The target is the UPF0235 protein KC479_03170, a small bacterial protein whose family name marks it as one of uncharacterised function. The chain shown may be a single domain of it.

Target sequence: MRLKVRLIPRASRDAIAGFDASGNLRIRVTAPPVNGAANAAMLKLVARRLRLAPTSVVLVQGAASRTKVLDVPLDEEAVRSRLRH

The binder is an antibody Fv, a heavy-chain and a light-chain variable domain, each numbered sequentially from its own first residue. Nothing here has been tested at the bench: the structures and the effects on binding are all computed.

Starting parent sequence: VH: DVQLQESGPSLVKPSQTLSLTCSVTGDVERVSEWSWIRKFPGNRLEYMGFVDDEDRTKYNPSLKSRISITRDTSKNQYYLDLNSVTTEDTATYYCANGLLFYWGQGTLVTVSA VL: DIVLTQSPATLSVTPGNSVSLSCRASQSIYNFLHWYQQKSHESPRLLIKYASILDSGIPSRFSGSGSGTDFTLSINSVETEDFGMYFCQQFANMPFTFGGGTKLEIK

This is the structural model for those sequences.
């Protein structure tokens, strides 16, 4: 599925902070928003949190934007279920 | 599937504004970030910038004072305006999505007196 | 700006042999690099995403490797349809930049 996310760099800790009202998954990373560091940390965190192989979570839109789209090899129900546990 | 097609003039005079349109068909709701790229004679590619679905833009600093990228989502069209062109702006212009997975066919624009 | 340096500039190969094309970044870009093929009078064709992920419909004789600053595109058993230009492109930092390209020509 295509997962909409909002990336918050330079946060105090790495965390997935749930969905907002627009359906964006809020993702916090400590990494700075430079040279791809925040994007790399986000992809790693999402893959780990969803128990997916690191290469199976692909950024497909928004590399230079705060709001991004990830391609995830799960359906939306599976993503939401794994995020609740 | 998303299809992109560039359109506009093939010849522009120096000091004028180069204006191009990108028309998008197919699964348009899956893409919300639109880029322009150009290829110079001699095979050098330059990323020009993008516009997103919140009308936020980021431009190559080399073009920042001359470039404008806008959209009309009611028509599924995206626009490039490049002001004050010179012969050095002669290139093939492409539109693409934000991460350049999908490219248009390209349109050659020649800047000549 | 992140500079991508591709080498060699031109590579002549006999069909059936294997080749490797190099792309080097001026600073770490993690795996945020794509490879493209461009033949005469065509738009760029995406081959490899994220340094190593083969795009759908691309023949398995193409592969990519590397991370950080050093990246390689490999073509096993080159076919006559493979000649043309090959570009790397980084998307780690704006402005996104392209390498100067490698021309693959049939020997």
């Amino acid at each position: 599925m295509r997962l909409k996310v909002r990336l918050i760099p330079r946060a105090s800790r790495d965390a997935i902070a749930g969905f907002d009202a627009s359906g964006n998954l809020r993702i916090r990373v400590t990494a700075p928003p430079v040279n791809g560091a925040a994007n790399a940390a986000m992809l790693k965190l999402v893959a780990r949190r969803l128990r997916l192989a690191p290469t199976s979570v692909v950024l497909v839109q928004g590399a230079a934007s705060r709001t991004k789209v990830l391609d995830v090899p799960l359906d939306e129900e599976a993503v939401r279920s794994r995020l609740r546990h | 599937d998303v299809q992109l097609q560039e359109s506009g003039p093939s010849l522009v005079k120096p000091s004028q504004t180069l204006s191009l349109t990108c028309s998008v068909t197919g699964d348009v709701e899956r893409v919300s970030e639109w880029s322009w790229i150009r290829k110079f004679p001699g095979n050098r590619l330059e990323y020009m910038g993008f516009v997103d679905d919140e009308d936020r833009t980021k431009y190559n600093p080399s073009l920042k004072s001359r470039i404008s990228i806008t959209r009309d989502t009611s028509k599924n069209q995206y626009y490039l305006d490049l002001n004050s062109v010179t012969t050095e702006d002669t290139a093939t212009y492409y539109c693409a999505n934000g991460l350049l997975f999908y490219w248009g066919q390209g349109t050659l624009v020649t800047v000549s007196a | 700006d992140i500079v991508l340096t591709q080498s060699p500039a031109t590579l002549s190969v006999t069909p059936g042999n294997s080749v490797s094309l190099s792309c080097r970044a001026s600073q770490s870009i993690y795996n945020f690099l794509h490879w493209y093929q461009q033949k005469s009078h065509e738009s760029p064709r995406l081959l490899i995403k994220y340094a190593s992920i083969l795009d759908s419909g691309i023949p398995s004789r193409f592969s990519g490797s590397g991370s950080g600053t050093d990246f390689t595109l490999s073509i096993n058993s080159v076919e006559t349809e493979d000649f043309g230009m090959y570009f790397c492109q980084q998307f780690a930092n704006m402005p996104f930049t392209f390498g100067g390209g490698t021309k693959l020509e049939i020997k």

The site combines strand, loop and helix. In the starting model the heavy chain lies along the target's strand residues Leu59, Val60 and Gln61 and the loop from Gly62 to Ser65, with Arg2 close by. The light chain covers the loop at Asn35 and Gly36 and the helix residues Ala37, Asn39, Ala40 and Leu43. Each variant below is compared with the current parent sequence. One with better predicted binding becomes the new parent; otherwise its substitutions are dropped.

The first variant combines heavy-chain Tyr102 to Asp, in CDR-H3, with light-chain Asn93 to Phe, in CDR-L3. Predicted binding is reduced. Residue 102 has no steady target contact before or after. Light-chain Asn93 hydrogen-bonds to the target's Asn35 and packs against it, whereas Phe93 packs on Val34 instead. A likely reason is that phenylalanine's side chain cannot hydrogen-bond to the polar Asn35.

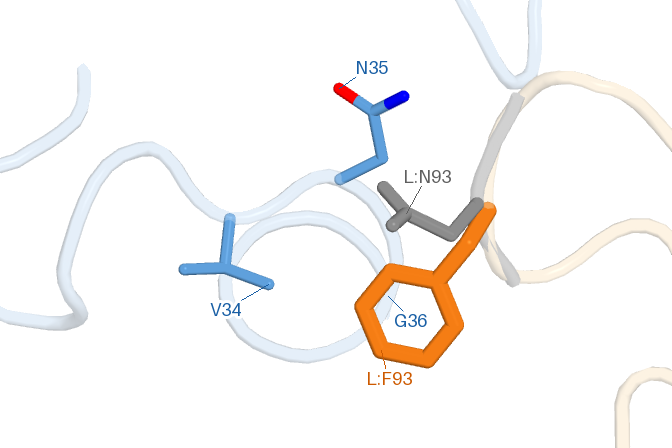
Light-chain Asn93 to Phe, with the old side chain in gray, the new one in orange and the target's Val34, Asn35 and Gly36 in blue. The close-ups each come from a single predicted structure, whose polar contacts are dashed; the discussion ignores those that don't recur across predictions.

Next come two light-chain substitutions, Tyr30 to Asn in CDR-L1 and Ala92 to Ile in CDR-L3. The model predicts a large loss. In the parent, Tyr30 spreads over the target's Asn35, Gly36, Ala37 and Ala40, while Ala92 packs on Asn35 and pairs backbone to backbone with Gly36. The variant has no dependable modelled pose, so its new contacts cannot be read. Asparagine is smaller than tyrosine and lacks its ring, which probably leaves the helix less well covered.

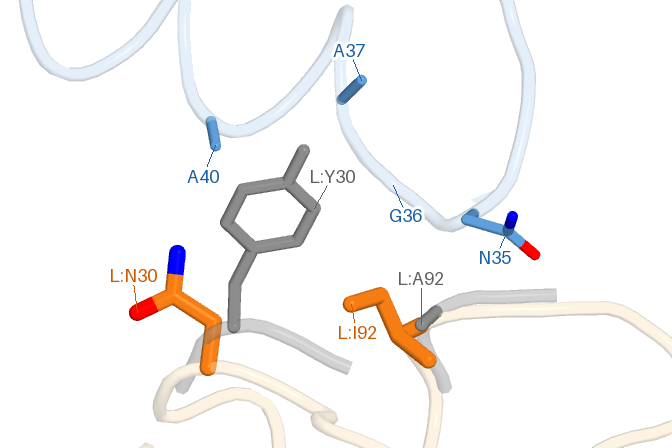
Light-chain Tyr30 to Asn and Ala92 to Ile, beside the target's Asn35, Gly36, Ala37 and Ala40.

A four-part variant follows: heavy-chain Leu99 to Arg and Phe101 to Leu, both in CDR-H3, with light-chain Tyr30 to Phe and Tyr50 to Val, the latter in CDR-L2. It is much less likely to bind, by the model. Leu99 packs on the target's Leu59, Val60 and Gln61, and Phe101 on Val60; light-chain Tyr50 packs on Val58 and Leu59 and hydrogen-bonds to the backbone of Leu59. Again the variant's pose is unreliable. One plausible cause is the charge that Arg99 brings to the nonpolar Leu59 and Val60, though four changes at once leave the blame unassigned.

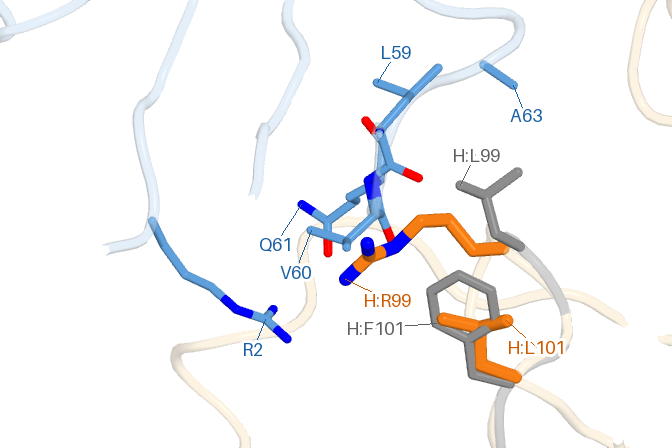
Heavy-chain Leu99 to Arg and Phe101 to Leu, laid onto the earlier design's pose, near the target's Arg2, Leu59, Val60, Gln61 and Ala63.

Light-chain Phe32 to Ile, in CDR-L1, is now paired with light-chain Phe96 to Met, in CDR-L3. Predicted binding falls steeply. Phe32 packs on the target's Gly36, Asn39, Ala40 and Leu43, and Phe96 on Ala64. No trustworthy pose shows what replaces these contacts. Both substitutions remove an aromatic ring, which may cost packing surface.

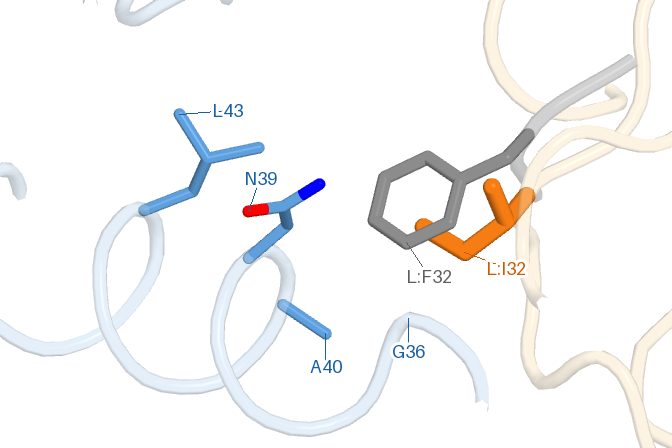
Light-chain Phe32 to Ile, beside the target's Gly36, Asn39, Ala40 and Leu43.

The next variant carries heavy-chain Lys58 to Ala, in CDR-H2, and heavy-chain Phe101 to Tyr. Another large loss is predicted. The side chain of Lys58 hydrogen-bonds to the backbone of the target's Ala64, and Phe101 packs on Val60. Although the new pose is uncertain, alanine has no side-chain group able to make that hydrogen bond, which may account for part of the loss.

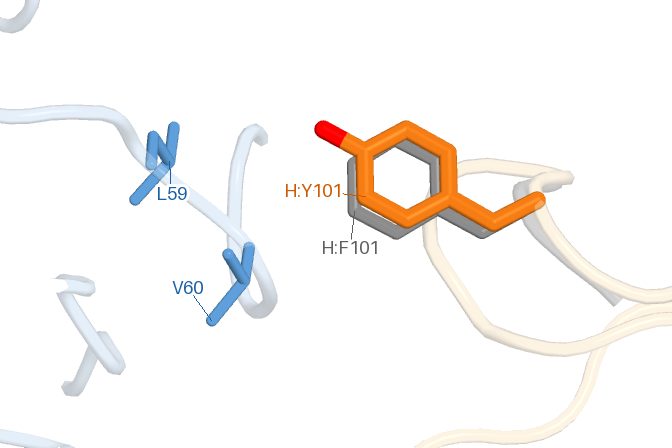
Heavy-chain Phe101 to Tyr, near the target's Leu59 and Val60.

Phe101 to Tyr returns in the heavy chain, this time with light-chain Phe32 to Ile. The variant is far less likely to bind, by the model. The parent contacts at stake are Phe101 on the target's Val60 and Phe32 on Gly36, Asn39, Ala40 and Leu43. With no reliable pose, the likeliest reading is again the loss of the ring at light-chain 32, but neither substitution has been seen alone.

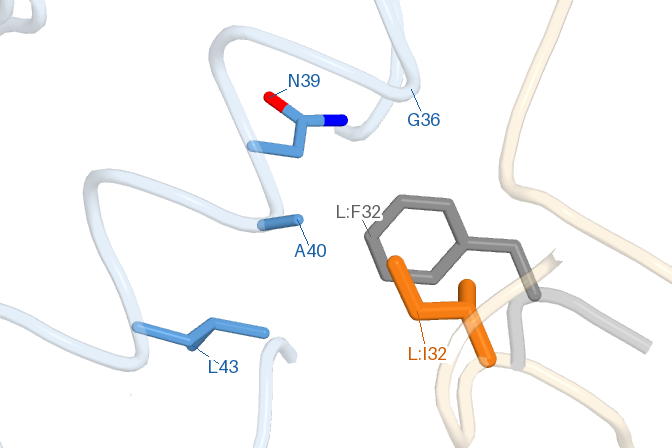
Light-chain Phe32 to Ile, beside the target's Gly36, Asn39, Ala40 and Leu43.

Now heavy-chain Arg56 to Tyr, in CDR-H2, joins light-chain Phe91 to Asn, in CDR-L3. Predicted binding is improved, and both substitutions enter the parent sequence. Arg56 makes only marginal contact with the target's Arg66 and Thr67; Tyr56 packs on Ser65 and Arg66. Asn91 packs on Ala63, which Phe91 only grazes. Nearby, heavy-chain Glu54 gains a salt bridge with the target's Arg6, while Phe101 loses its packing on Val60. Replacing a positive residue beside Arg66 with a neutral aromatic one probably helps, though the pair shares the credit.

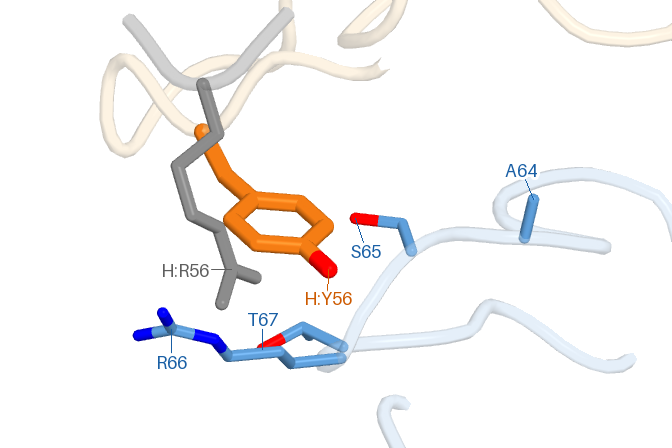
Heavy-chain Arg56 to Tyr, near the target's Ala64, Ser65, Arg66 and Thr67.

Light-chain Tyr30 to Thr and Ala92 to Asn make up the following variant. The model predicts a large loss. As before, Tyr30 covers the target's Asn35, Gly36, Ala37 and Ala40, and Ala92 contacts Asn35 and Gly36. The variant's own contacts are too uncertain to describe. Threonine is much smaller than tyrosine, so reduced coverage of the helix is a reasonable inference.

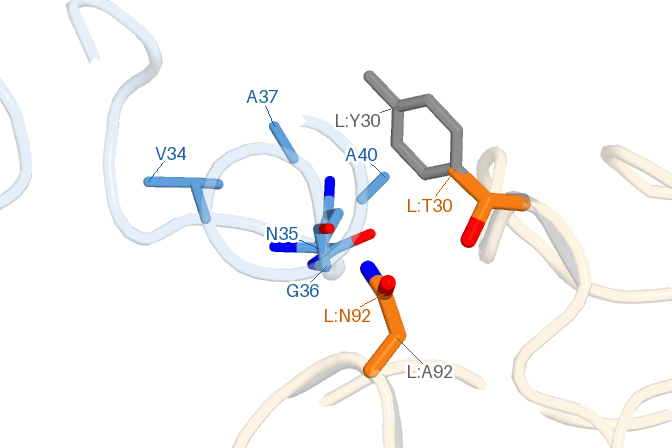
Light-chain Tyr30 to Thr and Ala92 to Asn, laid onto the earlier design's pose, near the target's Val34, Asn35, Gly36, Ala37 and Ala40.

Two heavy-chain substitutions come next, Glu54 to Ser in CDR-H2 and Phe101 to Tyr. Predicted binding is sharply reduced. Here the pose is readable: Glu54 forms a salt bridge with the target's Arg6 and hydrogen-bonds to Thr67, whereas Ser54 has no steady contact. Position 101 makes only slight contact either way. Losing the negative charge opposite Arg6 is the likeliest cause.

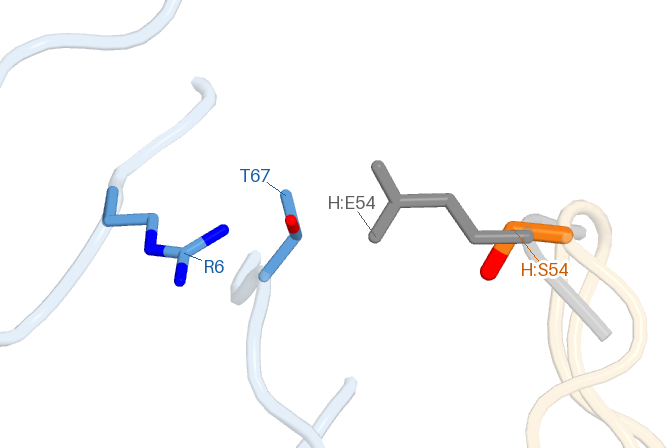
Heavy-chain Glu54 to Ser, near the target's Arg6 and Thr67.

Heavy-chain Arg30 to Thr, in CDR-H1, is combined with light-chain Tyr50 to Leu. The variant is much less likely to bind, by the model. Arg30 hydrogen-bonds through its backbone to the target's Arg2 and Gln61, yet its positive charge lies close to Arg2. Tyr50 touches Val58 and Leu59. Removing a like charge might be expected to help, so these contacts do not explain the loss, and the variant's pose is unreliable.

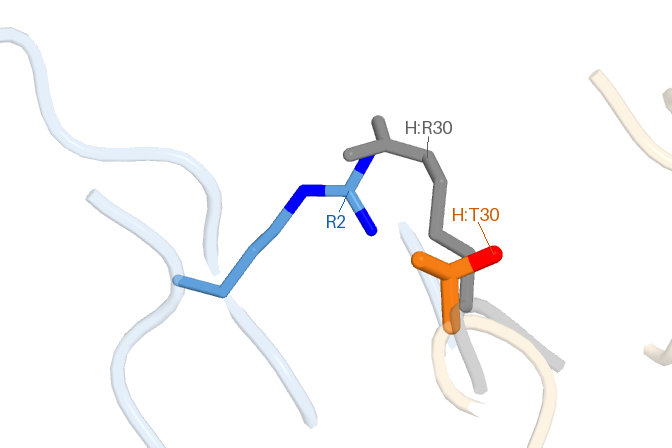
Heavy-chain Arg30 to Thr, near the target's Arg2.

The next variant has heavy-chain Ser32 to Thr in CDR-H1 and Asp53 to Phe in CDR-H2, plus light-chain Tyr50 to Ser and Asn93 to Gln. A gain is predicted, and all four are carried forward. Thr32 keeps both hydrogen bonds to the target's Gln61. Asp53 barely reaches Lys4, while Phe53 packs on Thr67. Gln93 still packs on Asn35 and now hydrogen-bonds to its backbone. Ser50 gives up nearly all of Tyr50's contacts. The larger surface of Phe53 may outweigh that sacrifice, but the four effects are not separated.

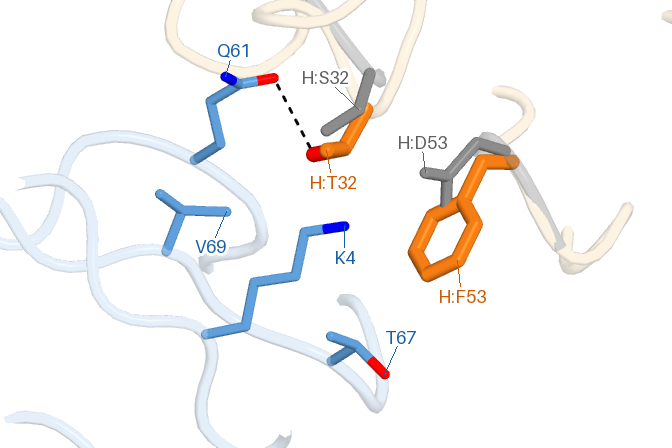
Heavy-chain Ser32 to Thr and Asp53 to Phe, near the target's Lys4, Gln61, Thr67 and Val69.

Four substitutions again: heavy-chain Arg30 to Ser, Glu33 to Arg and Phe101 to Met, with light-chain Gln93 to Val. Predicted binding drops heavily. Glu33, in CDR-H1, hydrogen-bonds to the target's Ser65 and to the backbone of Gly62; Gln93 hydrogen-bonds to the backbone of Asn35. No dependable pose emerges. Placing a positive charge at 33, on a site that already holds several arginines, is a likely problem among four candidates.

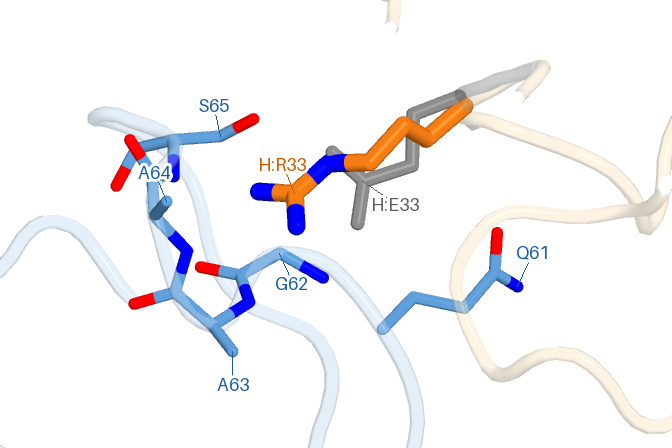
Heavy-chain Glu33 to Arg, laid onto the earlier design's pose, near the target's Gln61, Gly62, Ala63, Ala64 and Ser65.

Heavy-chain Tyr56 to Leu and Asn97 to Thr, the latter in CDR-H3, accompany light-chain Tyr30 to Val and Phe32 to Tyr. A large loss is predicted. Leu56 keeps the target's Ser65 but loses Arg66, and residue 97 has no steady contact in either form. Val30 barely touches Asn35 and Ala40. Tyr32 retains the packing of Phe32 and adds a hydrogen bond to the backbone of Ala40, so its contacts offer no reason for the loss. The smaller side chain at light-chain 30 is a likelier contributor.

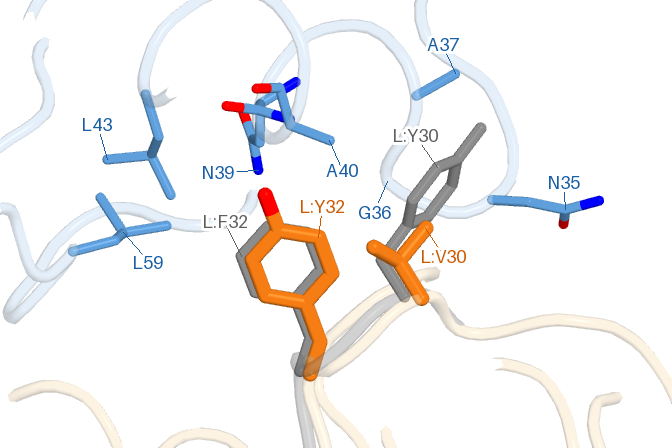
Light-chain Phe32 to Tyr and Tyr30 to Val, near the target's Asn35, Gly36, Ala37, Asn39, Ala40, Leu43 and Leu59.

Heavy-chain Val28 to Ile, in CDR-H1, and Leu100 to Ile, in CDR-H3, are tried together. The variant is more likely to bind, by the model, and both substitutions join the parent sequence. Residue 28 has no steady contact before or after. Ile100 packs on the target's Val60, which Leu100 does not, but Leu99 and Phe101 both lose their packing there. This exchange of contacts does not clearly explain the gain.

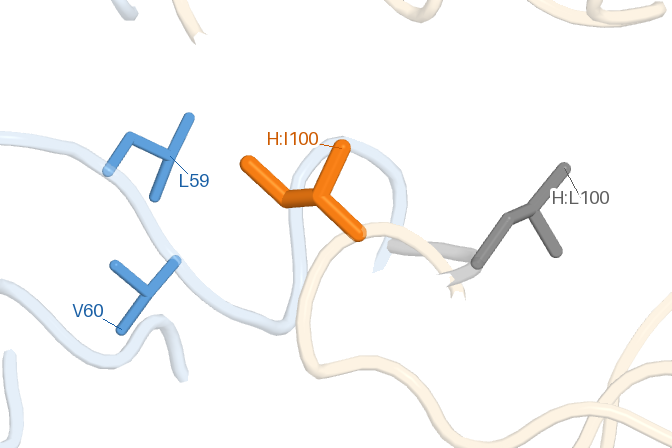
Heavy-chain Leu100 to Ile, near the target's Leu59 and Val60.

The next variant holds heavy-chain Thr32 to Met, Phe53 to Leu and Ile100 to Val, with light-chain Tyr30 to Arg. Predicted binding is greatly reduced. Met32 packs on the target's Lys4, Thr67 and Val69 but loses the side-chain hydrogen bond to Gln61. Leu53 has no steady contact, Val100 barely meets Val60, and Arg30 keeps only Ala37. Smaller nonpolar side chains at 53 and 100 probably give up useful packing, though the shares cannot be divided.

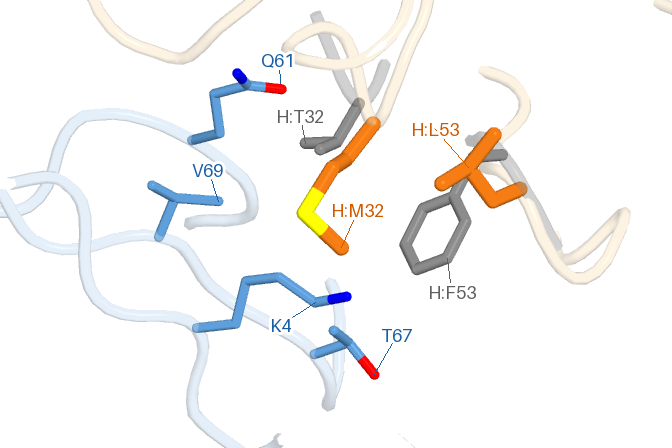
Heavy-chain Thr32 to Met and Phe53 to Leu, near the target's Lys4, Gln61, Thr67 and Val69.

That leaves the parent sequence with Ile28 and Ile100 as the best overall, with a large predicted gain over the start.

Best sequence: VH: DVQLQESGPSLVKPSQTLSLTCSVTGDIERVTEWSWIRKFPGNRLEYMGFVDFEDYTKYNPSLKSRISITRDTSKNQYYLDLNSVTTEDTATYYCANGLIFYWGQGTLVTVSA VL: DIVLTQSPATLSVTPGNSVSLSCRASQSIYNFLHWYQQKSHESPRLLIKSASILDSGIPSRFSGSGSGTDFTLSINSVETEDFGMYFCQQNAQMPFTFGGGTKLEIK

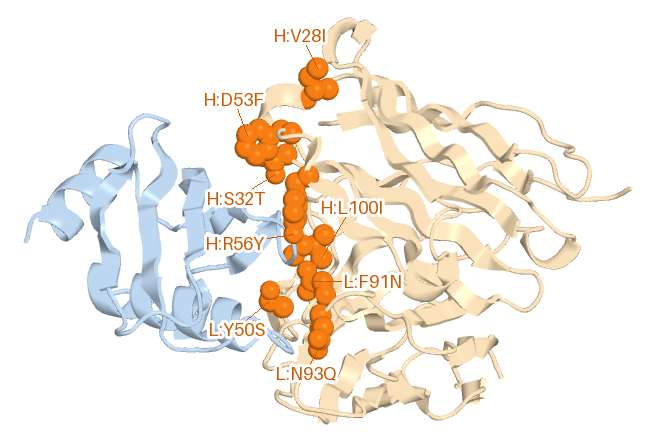
The whole final complex, with the target in pale blue, the binder in pale orange and the side chains that differ from the start as orange spheres.

What, then, does this target want from a binder? On the helix side, the predictions favor large aromatic residues: tyrosine at light-chain 30 and phenylalanine at 32. Every replacement tried at either position came with a large predicted loss, but always alongside other changes, and Phe30 and Tyr32 show that keeping a ring was not enough in those combinations. At light-chain 93, a polar side chain that hydrogen-bonds to Asn35 is favored over Phe or Val. Small Ala92 is best kept, on equally shared evidence. Light-chain 50 is more permissive, since Ser50 belongs to an improved variant.

Facing Arg6, the predictions favor an acid at heavy-chain 54, and Glu33 suits the Gly62 and Ser65 loop. Tyr56 and Phe53 offer neutral aromatic surface to Arg66 and Thr67 respectively. Thr32 serves Gln61, and Lys58 reaches the backbone of Ala64. Along the strand, nonpolar residues at 99, 100 and 101 suit Leu59 and Val60, with isoleucine favored at 100 and phenylalanine retained at 101. The changes to avoid are extra positive charge near the target's arginines, charge against its nonpolar strand, and shrinking the side chains that cover its helix. Arg30 remains a puzzle: it sits near Arg2, yet both variants that replaced it fared much worse in the model, each with other changes present.